# Side-chain replacements in a nanobody against an NTF2 family protein

## The starting design

The starting design is a nanobody (VHH) modelled against a nuclear transport factor 2 (NTF2) family protein from Rhizobium meliloti.

Target sequence: MTRTLDGWRIVHEHNDADIYAATYLPEAVLIFPGIGRIDVDTAVEAIRGENAAGRHWAEVSFSAETAVEVAAGTCLLAYHADARWNDQPTAEAVDCLTVYVKRDGRWRVAAHQQTASA

Starting nanobody: DVQLVESGGGLVQPGGSLRLSCAASGFTFSSYVMGWFRQAPGKEREFIGAISGKGGSKYYAVSEKGRFTISRDNSKNTLYLQMNSLRPEDTAVYYCAAARSLFSFSQEGGDNYWGQGTLVTVSS

Predicted structure:
């Protein structure tokens, strides 16, 4: 479980489209504040655009982690994330639910939902 | 001073088409991801899609069924939404928005900007 959070931190701290594509299942369900549901290919392409523009997370921290293995090879991770873009003075805060499944010996994301924190 | 002004809304019959425009000023248009949203009476605002600053990538909501096409003309600082095969449930106020990334449209206090909206009514 700690390794899964470390993977999330690496992906989000680097904001690397190729790492996102390798970590998420192609069929993963993604839900973001304001834009709702988008598919993985769309999210990866948008992140590629951010990479090309030089935008990345300057700071990322996680808190309030709860992990539940609901079946063999299936884990729910709930957490709070504070992340600041390199071009913004303040961090964004979201509450997250991420579902991990084990495929071919690797934990991969099957679902990820962010809700804006109050 | 940033302005986004939508136009092209109106009354159209089911099955018809409309093209909405959004004229932008007060910022470097090609540096922003531009998006279209809509809000039907009594419903929450809904994302339709967005287009990258240079226009090379288009991002549609999963719920979008291929009837709408986003484009931009950076020489005219204008964003477009082509809507085809319109249905009564497409009746809404349509908003354009600008953000630094697809994921930034919901940011409080961020550098995102919104137009005043244009009404589209689809009715017999």
């Amino acid at each position: 479980m700690t390794r899964t959070l470390d993977g999330w931190r690496i992906v989000h701290e680097h904001n690397d489209a190729d790492i996102y594509a390798a970590t998420y299942l192609p069929e993963a369900v993604l839900i973001f504040p304001g834009i709702g549901r988008i598919d993985v290919d769309t999210a990866v392409e948008a992140i590629r655009g951010e990479n090309a523009a030089g935008r990345h997370w300057a700071e990322v921290s996680f808190s309030a982690e709860t992990a539940v293995e609901v079946a063999a090879g299936t884990c729910l991770l709930a957490y709070h994330a504070d992340a600041r873009w390199n071009d913004q003075p303040t961090a964004e805060a979201v509450d997250c639910l991420t579902v991990y499944v084990k495929r071919d010996g690797r934990w991969r994301v099957a679902a990820h939902q962010q809700t804006a924190s109050a | 001073d940033v302005q986004l002004v939508e136009s092209g809304g109106g009354l159209v019959q089911p099955g018809g088409s409309l093209r909405l425009s959004c004229a932008a000023s007060g910022f470097t248009f090609s540096s922003y991801v531009m998006g279209w949203f809509r809000q039907a009476p009594g419903k929450e605002r809904e994302f339709i899609g967005a287009i990258s600053g240079k226009g090379g990538s288009k991002y549609y909501a999963v719920s979008e069924k291929g009837r709408f096409t986003i484009s931009r003309d950076n020489s005219k600082n204008t964003l477009y939404l082509q809507m085809n095969s319109l249905r009564p449930e497409d009746t809404a106020v349509y908003y354009c928005a600008a953000a630094r990334s697809l994921f930034s449209f919901s940011q409080e206090g961020g550098d995102n900007y919104w137009g005043q909206g244009t009404l589209v009514t689809v009715s017999s």

All structures and effects on binding here are computed predictions, not measurements. Residues are numbered sequentially along each chain, not by an antibody scheme.

In the nanobody's CDR3 loop, Phe103 sits in a largely hydrophobic patch formed by target Phe32, Ile35, Ile38, Ala43, Ala46 and Ile47, with binder Leu102 alongside. Binder Ser101 and Ser104 hydrogen-bond to target Arg55, and Ser101 also to target Glu50.

From CDR2, Tyr59 lies against Thr42, Glu45 and Ala46 of a target helix, while Ser57 hydrogen-bonds to that same Glu45. The framework takes part too: Phe47 touches target Ile35, and Val62 pairs its backbone with that of target Arg37.

Each variant is made from, and compared with, the working design, meaning the best one so far.

## Y59L+R100L

This pair is predicted to be strongly deleterious. Binder Tyr59 rests on the target helix and Arg100 against target Arg55, and leucine offers less reach and no polar group at either site. The variant cannot be placed reliably on the target, so its contacts are unknown, and neither replacement can be blamed alone.

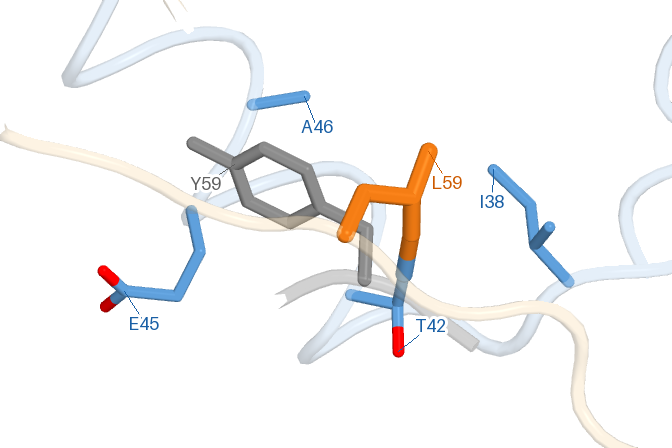
Y59L near target Thr42, Glu45 and Ala46, with the old side chain gray, the new one orange and target residues blue. Here and below, any dashes link polar atoms that lie close in one sampled model; some don't hold up in repeat predictions, and the text doesn't count them.

## S104D+E108G

The variant ranks higher and becomes the working design. At binder position 104, a hydrogen bond to target Arg55 becomes a salt bridge, which may outweigh the nearby negative charge of target Glu92 and a lost contact between binder Phe103 and target Glu50. Binder position 108 has no consistent contact before or after. The salt bridge is a plausible explanation, but the replacements are not tested separately.

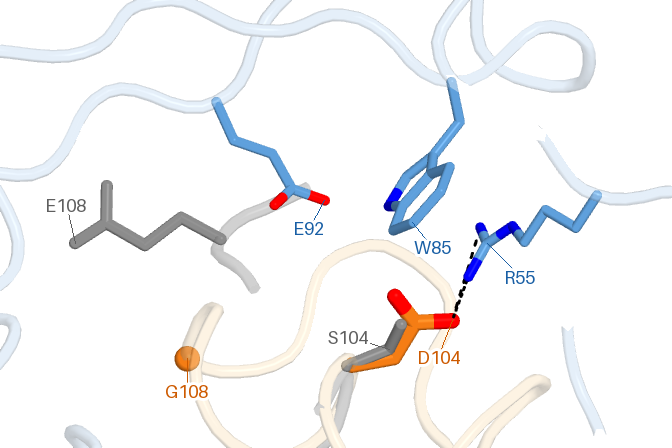
S104D and E108G with target Arg55, Trp85 and Glu92.

## S106R

The result is a predicted gain, and Arg106 is carried forward. The serine hydrogen-bonds to the backbone of target Pro33. Arginine instead lies along target Phe32, Pro33 and Ile35, forms a salt bridge with Glu92 and hydrogen-bonds to Gln114. A long aliphatic stem with a charged tip seems well suited to this mixed surface.

The loop adjusts around it. Binder Phe105 takes over from Phe103 against target Ile35, binder Gln107 leaves target Glu92 for a backbone hydrogen bond with Pro33, and binder Asp111 loses a hydrogen bond to target Gln88.

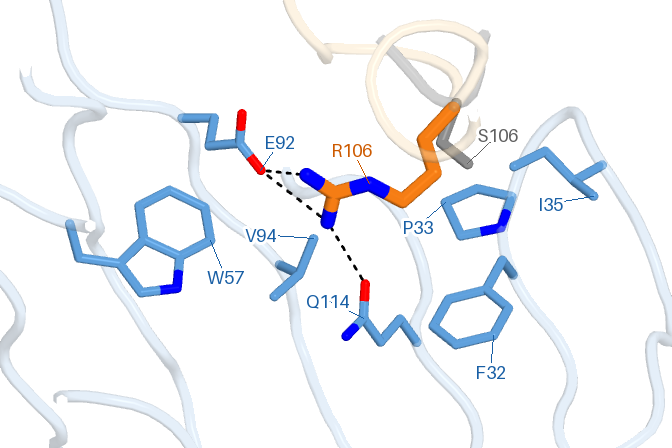
S106R among target Phe32, Pro33, Ile35, Glu92 and Gln114.

## F103V

Valine here brings a large predicted loss. The binder's phenylalanine spans target Phe32, Ile38, Ala43, Ala46 and Ile47, whereas valine touches only target Trp85. The short, branched side chain probably leaves the patch unfilled, and a new hydrogen bond from binder Asp104 to Trp85 does not make up for it.

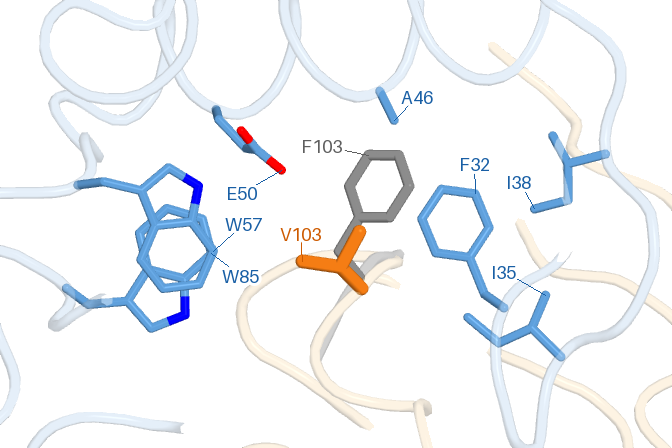
F103V with target Phe32, Ile38, Ala46 and Trp85.

## Y59R

This variant ranks far lower. Arginine touches and hydrogen-bonds to target Thr42 but gives up the tyrosine's contacts with Glu45 and Ala46. Binder Val62 also loses target Asp39, and binder Phe105 loses target Ile35. A flexible, charged chain may seat the nanobody less well, despite the added hydrogen bond.

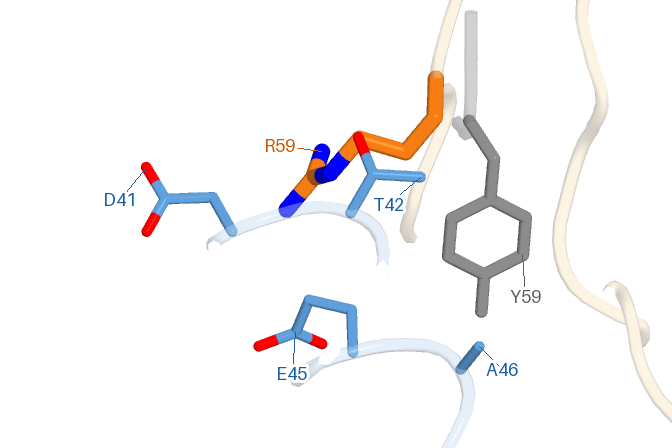
Y59R beside target Asp41, Thr42, Glu45 and Ala46.

## Y59F

Removing the tyrosine hydroxyl is predicted to be deleterious. The ring still meets target Thr42, Glu45 and Ala46, so local contacts do not explain the result. Farther away the changes are mixed, with losses that include binder Arg106's packing against target Phe32 and Ile35 and binder Gln107's backbone bond to target Pro33.

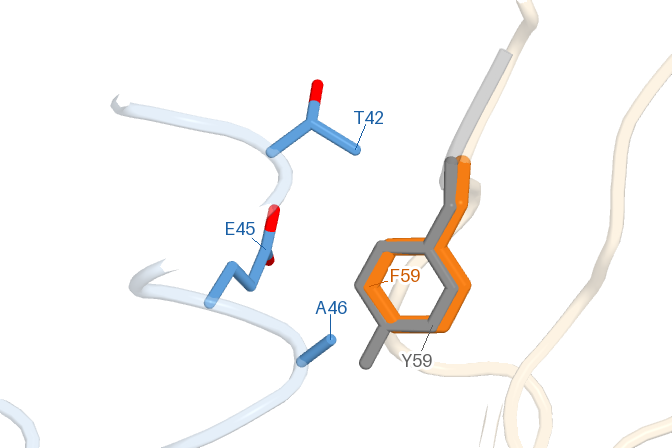
Y59F against target Thr42, Glu45 and Ala46.

## S101Y

Tyrosine is predicted to be beneficial and joins the working design. The serine touches and hydrogen-bonds to target Glu50. The ring gives up that bond but spreads across target Glu50, Ala53 and Arg55. Charged residues have nonpolar stems, and covering these along with the alanine is probably worth more than the hydrogen bond.

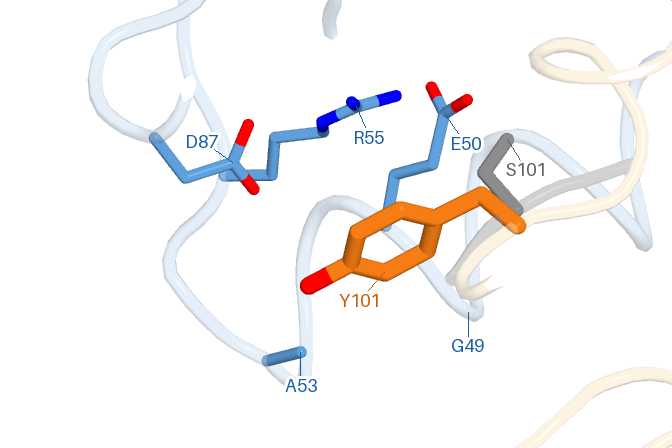
S101Y near target Glu50, Ala53 and Arg55.

## Y101R

A large predicted loss follows, so Tyr101 stays. Arginine still reaches target Glu50 and Arg55 but misses Ala53, and it forms no salt bridge with the glutamate. Losing the ring and placing a positive charge near Arg55 may both contribute.

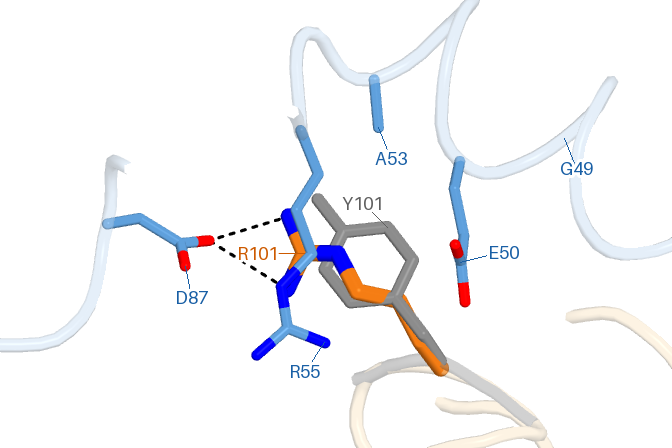
Y101R with target Glu50, Ala53, Arg55 and Asp87.

## S57G

This replacement is predicted to be neutral and is not adopted. Glycine loses the serine's hydrogen bond and packing with target Glu45, and binder Phe103 slips off target Ile47. The bond to Glu45 apparently adds little, as is common where water can substitute for a polar partner.

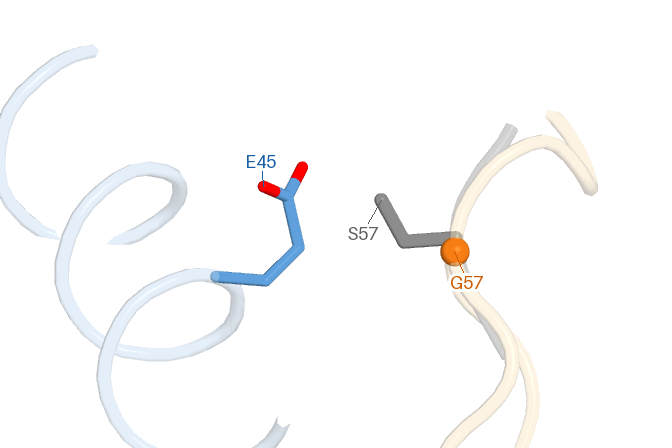
S57G next to target Glu45.

## Y59M+Q107I

The pair ranks about level with the working design, which is retained. Binder Met59 keeps target Thr42 but not Glu45 or Ala46. Binder Ile107 preserves the backbone bond to target Pro33 and the packing against Pro33 and Ala116, and adds Gly34. Both replacements could be harmless, or a gain at one could hide a loss at the other.

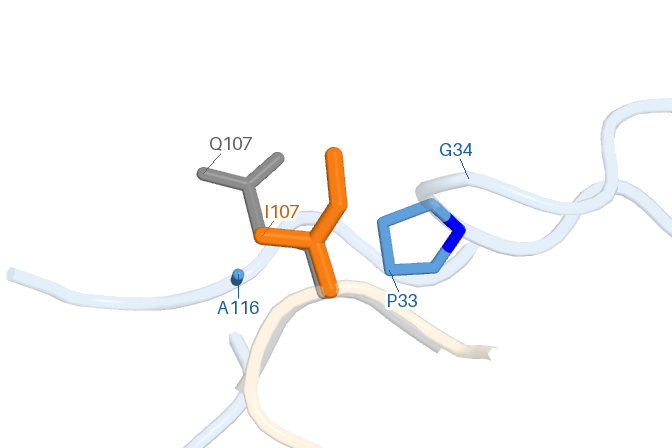
Q107I with target Pro33, Gly34 and Ala116.

## Y101E

Glutamate ranks lower than tyrosine. It touches only target Glu50, itself negatively charged, and leaves Ala53 and Arg55 uncovered. Binder Asp104 also comes close to the like charge of target Glu92. Reduced coverage and poorer charge matching are both likely costs.

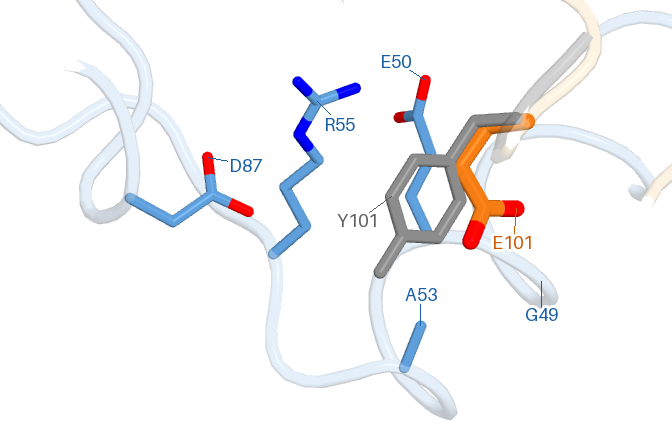
Y101E beside target Glu50, Ala53 and Arg55.

## L102I+R106V

Together these are predicted to be strongly deleterious. Binder Ile102 touches target Ala46 just as leucine does. Binder Val106 keeps the packing against target Phe32, Pro33 and Ile35, but cannot make the salt bridge to Glu92 or the hydrogen bond to Gln114. Those missing polar links are the likelier cause, though an effect of Ile102 cannot be excluded.

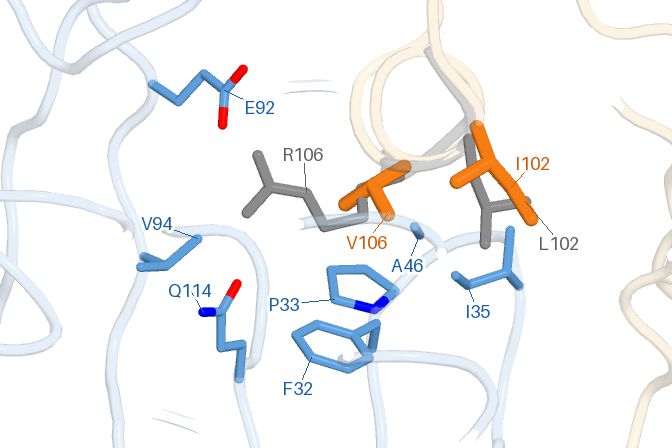
L102I and R106V with target Phe32, Pro33, Ile35, Ala46, Glu92 and Gln114.

## F103T+Q107Y

The outcome is a predicted loss. Binder Thr103 leaves the hydrophobic patch and hydrogen-bonds to target Glu50 and Arg55. Binder Tyr107 adds packing against target Glu92 and Val94 but lacks the backbone bond to Pro33. The vacated patch echoes F103V, although each replacement's share is unknown.

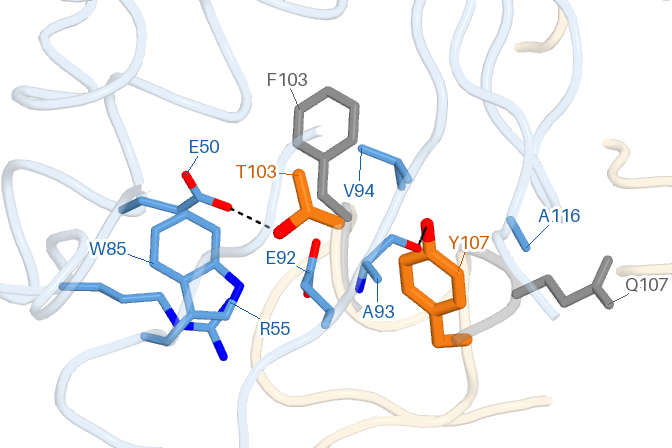
F103T and Q107Y with target Glu50, Arg55, Glu92, Val94 and Ala116.

## Y59L+Y101A

Replacing both tyrosines ranks far lower. Binder Leu59 retains only target Thr42, and binder Ala101 only target Glu50. Packing also disappears between binder Ser57 and target Glu45, and between binder Val62 and target Asp39. The smaller side chains together probably cover too little of the helix.

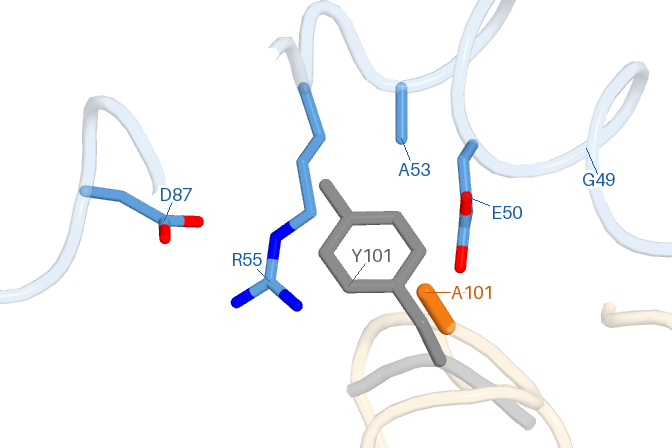
Y101A near target Glu50, Ala53 and Arg55.

## F105M+G110Q

This combination gives a large predicted loss. In the working design, binder Phe105 leans on target Ile35, while binder Gly110 only grazes target Gln88. No dependable binding arrangement emerges for the variant, so contacts cannot settle the cause. The loop may need the aromatic ring, the backbone freedom of glycine, or both.

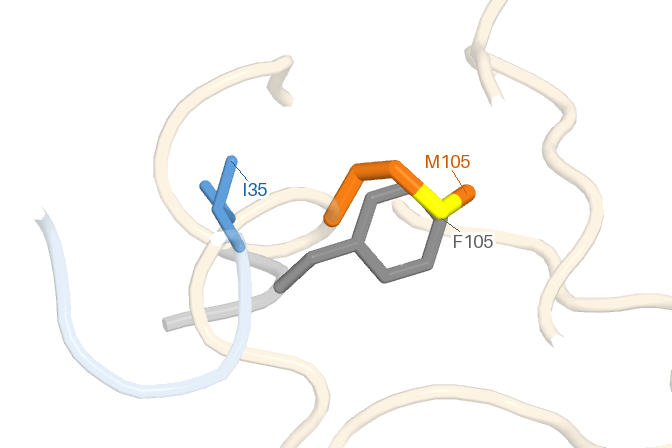
F105M near target Ile35, with the variant superimposed on the working design's pose.

## F103Y

The added hydroxyl is predicted to be strongly deleterious. Tyrosine keeps target Phe32, Ile35 and Ala46 and picks up Glu50, but loses Ile38, Ala43 and Ile47. Burying a hydroxyl without a partner is costly, which may explain why the ring sits differently in this nonpolar patch.

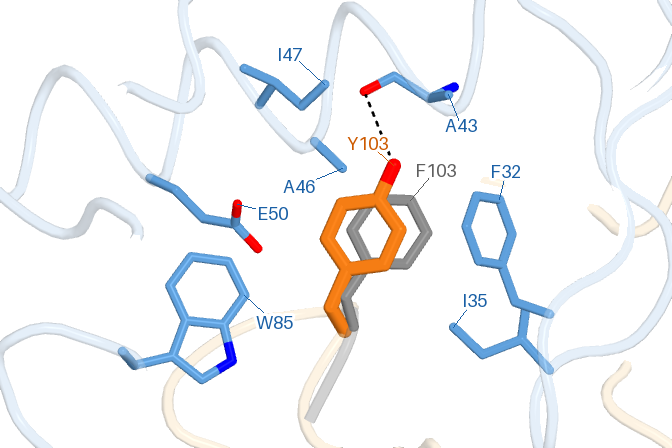
F103Y among target Phe32, Ile35, Ala43, Ala46, Ile47 and Glu50.

## The final design

The best design carries S101Y+S104D+S106R+E108G. It ranks far higher than the start, and its interface is predicted with confidence.

Final nanobody: DVQLVESGGGLVQPGGSLRLSCAASGFTFSSYVMGWFRQAPGKEREFIGAISGKGGSKYYAVSEKGRFTISRDNSKNTLYLQMNSLRPEDTAVYYCAAARYLFDFRQGGGDNYWGQGTLVTVSS

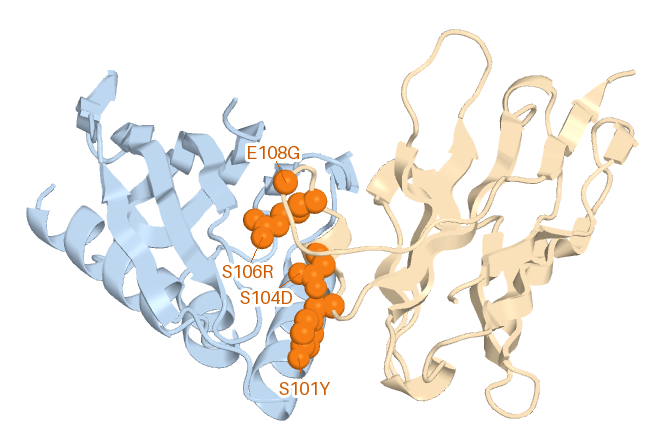
The final complex, with the target pale blue, the binder pale orange and side chains that differ from the start as orange spheres.

## What this target wants

The predictions favor phenylalanine at binder position 103, filling the hydrophobic patch between the target's strands and helix. They also favor tyrosines at 59 and 101, lying along that helix. Around this core they prefer complementary charges: Arg106 facing target Glu92 and, on the evidence of a paired replacement, Asp104 facing target Arg55.

Binder Phe47, Val62, Leu102 and Phe105 add further contacts, though none is tested alone. Position 57 tolerates glycine, and Met59 with Ile107 is tolerated as a pair.

The predictions argue against smaller or hydroxyl-bearing side chains at 103, either charge at 101, and arginine or phenylalanine at 59. Paired replacements also advise caution about leucine at 59, shortening Arg106, and changing Phe105 and Gly110 together.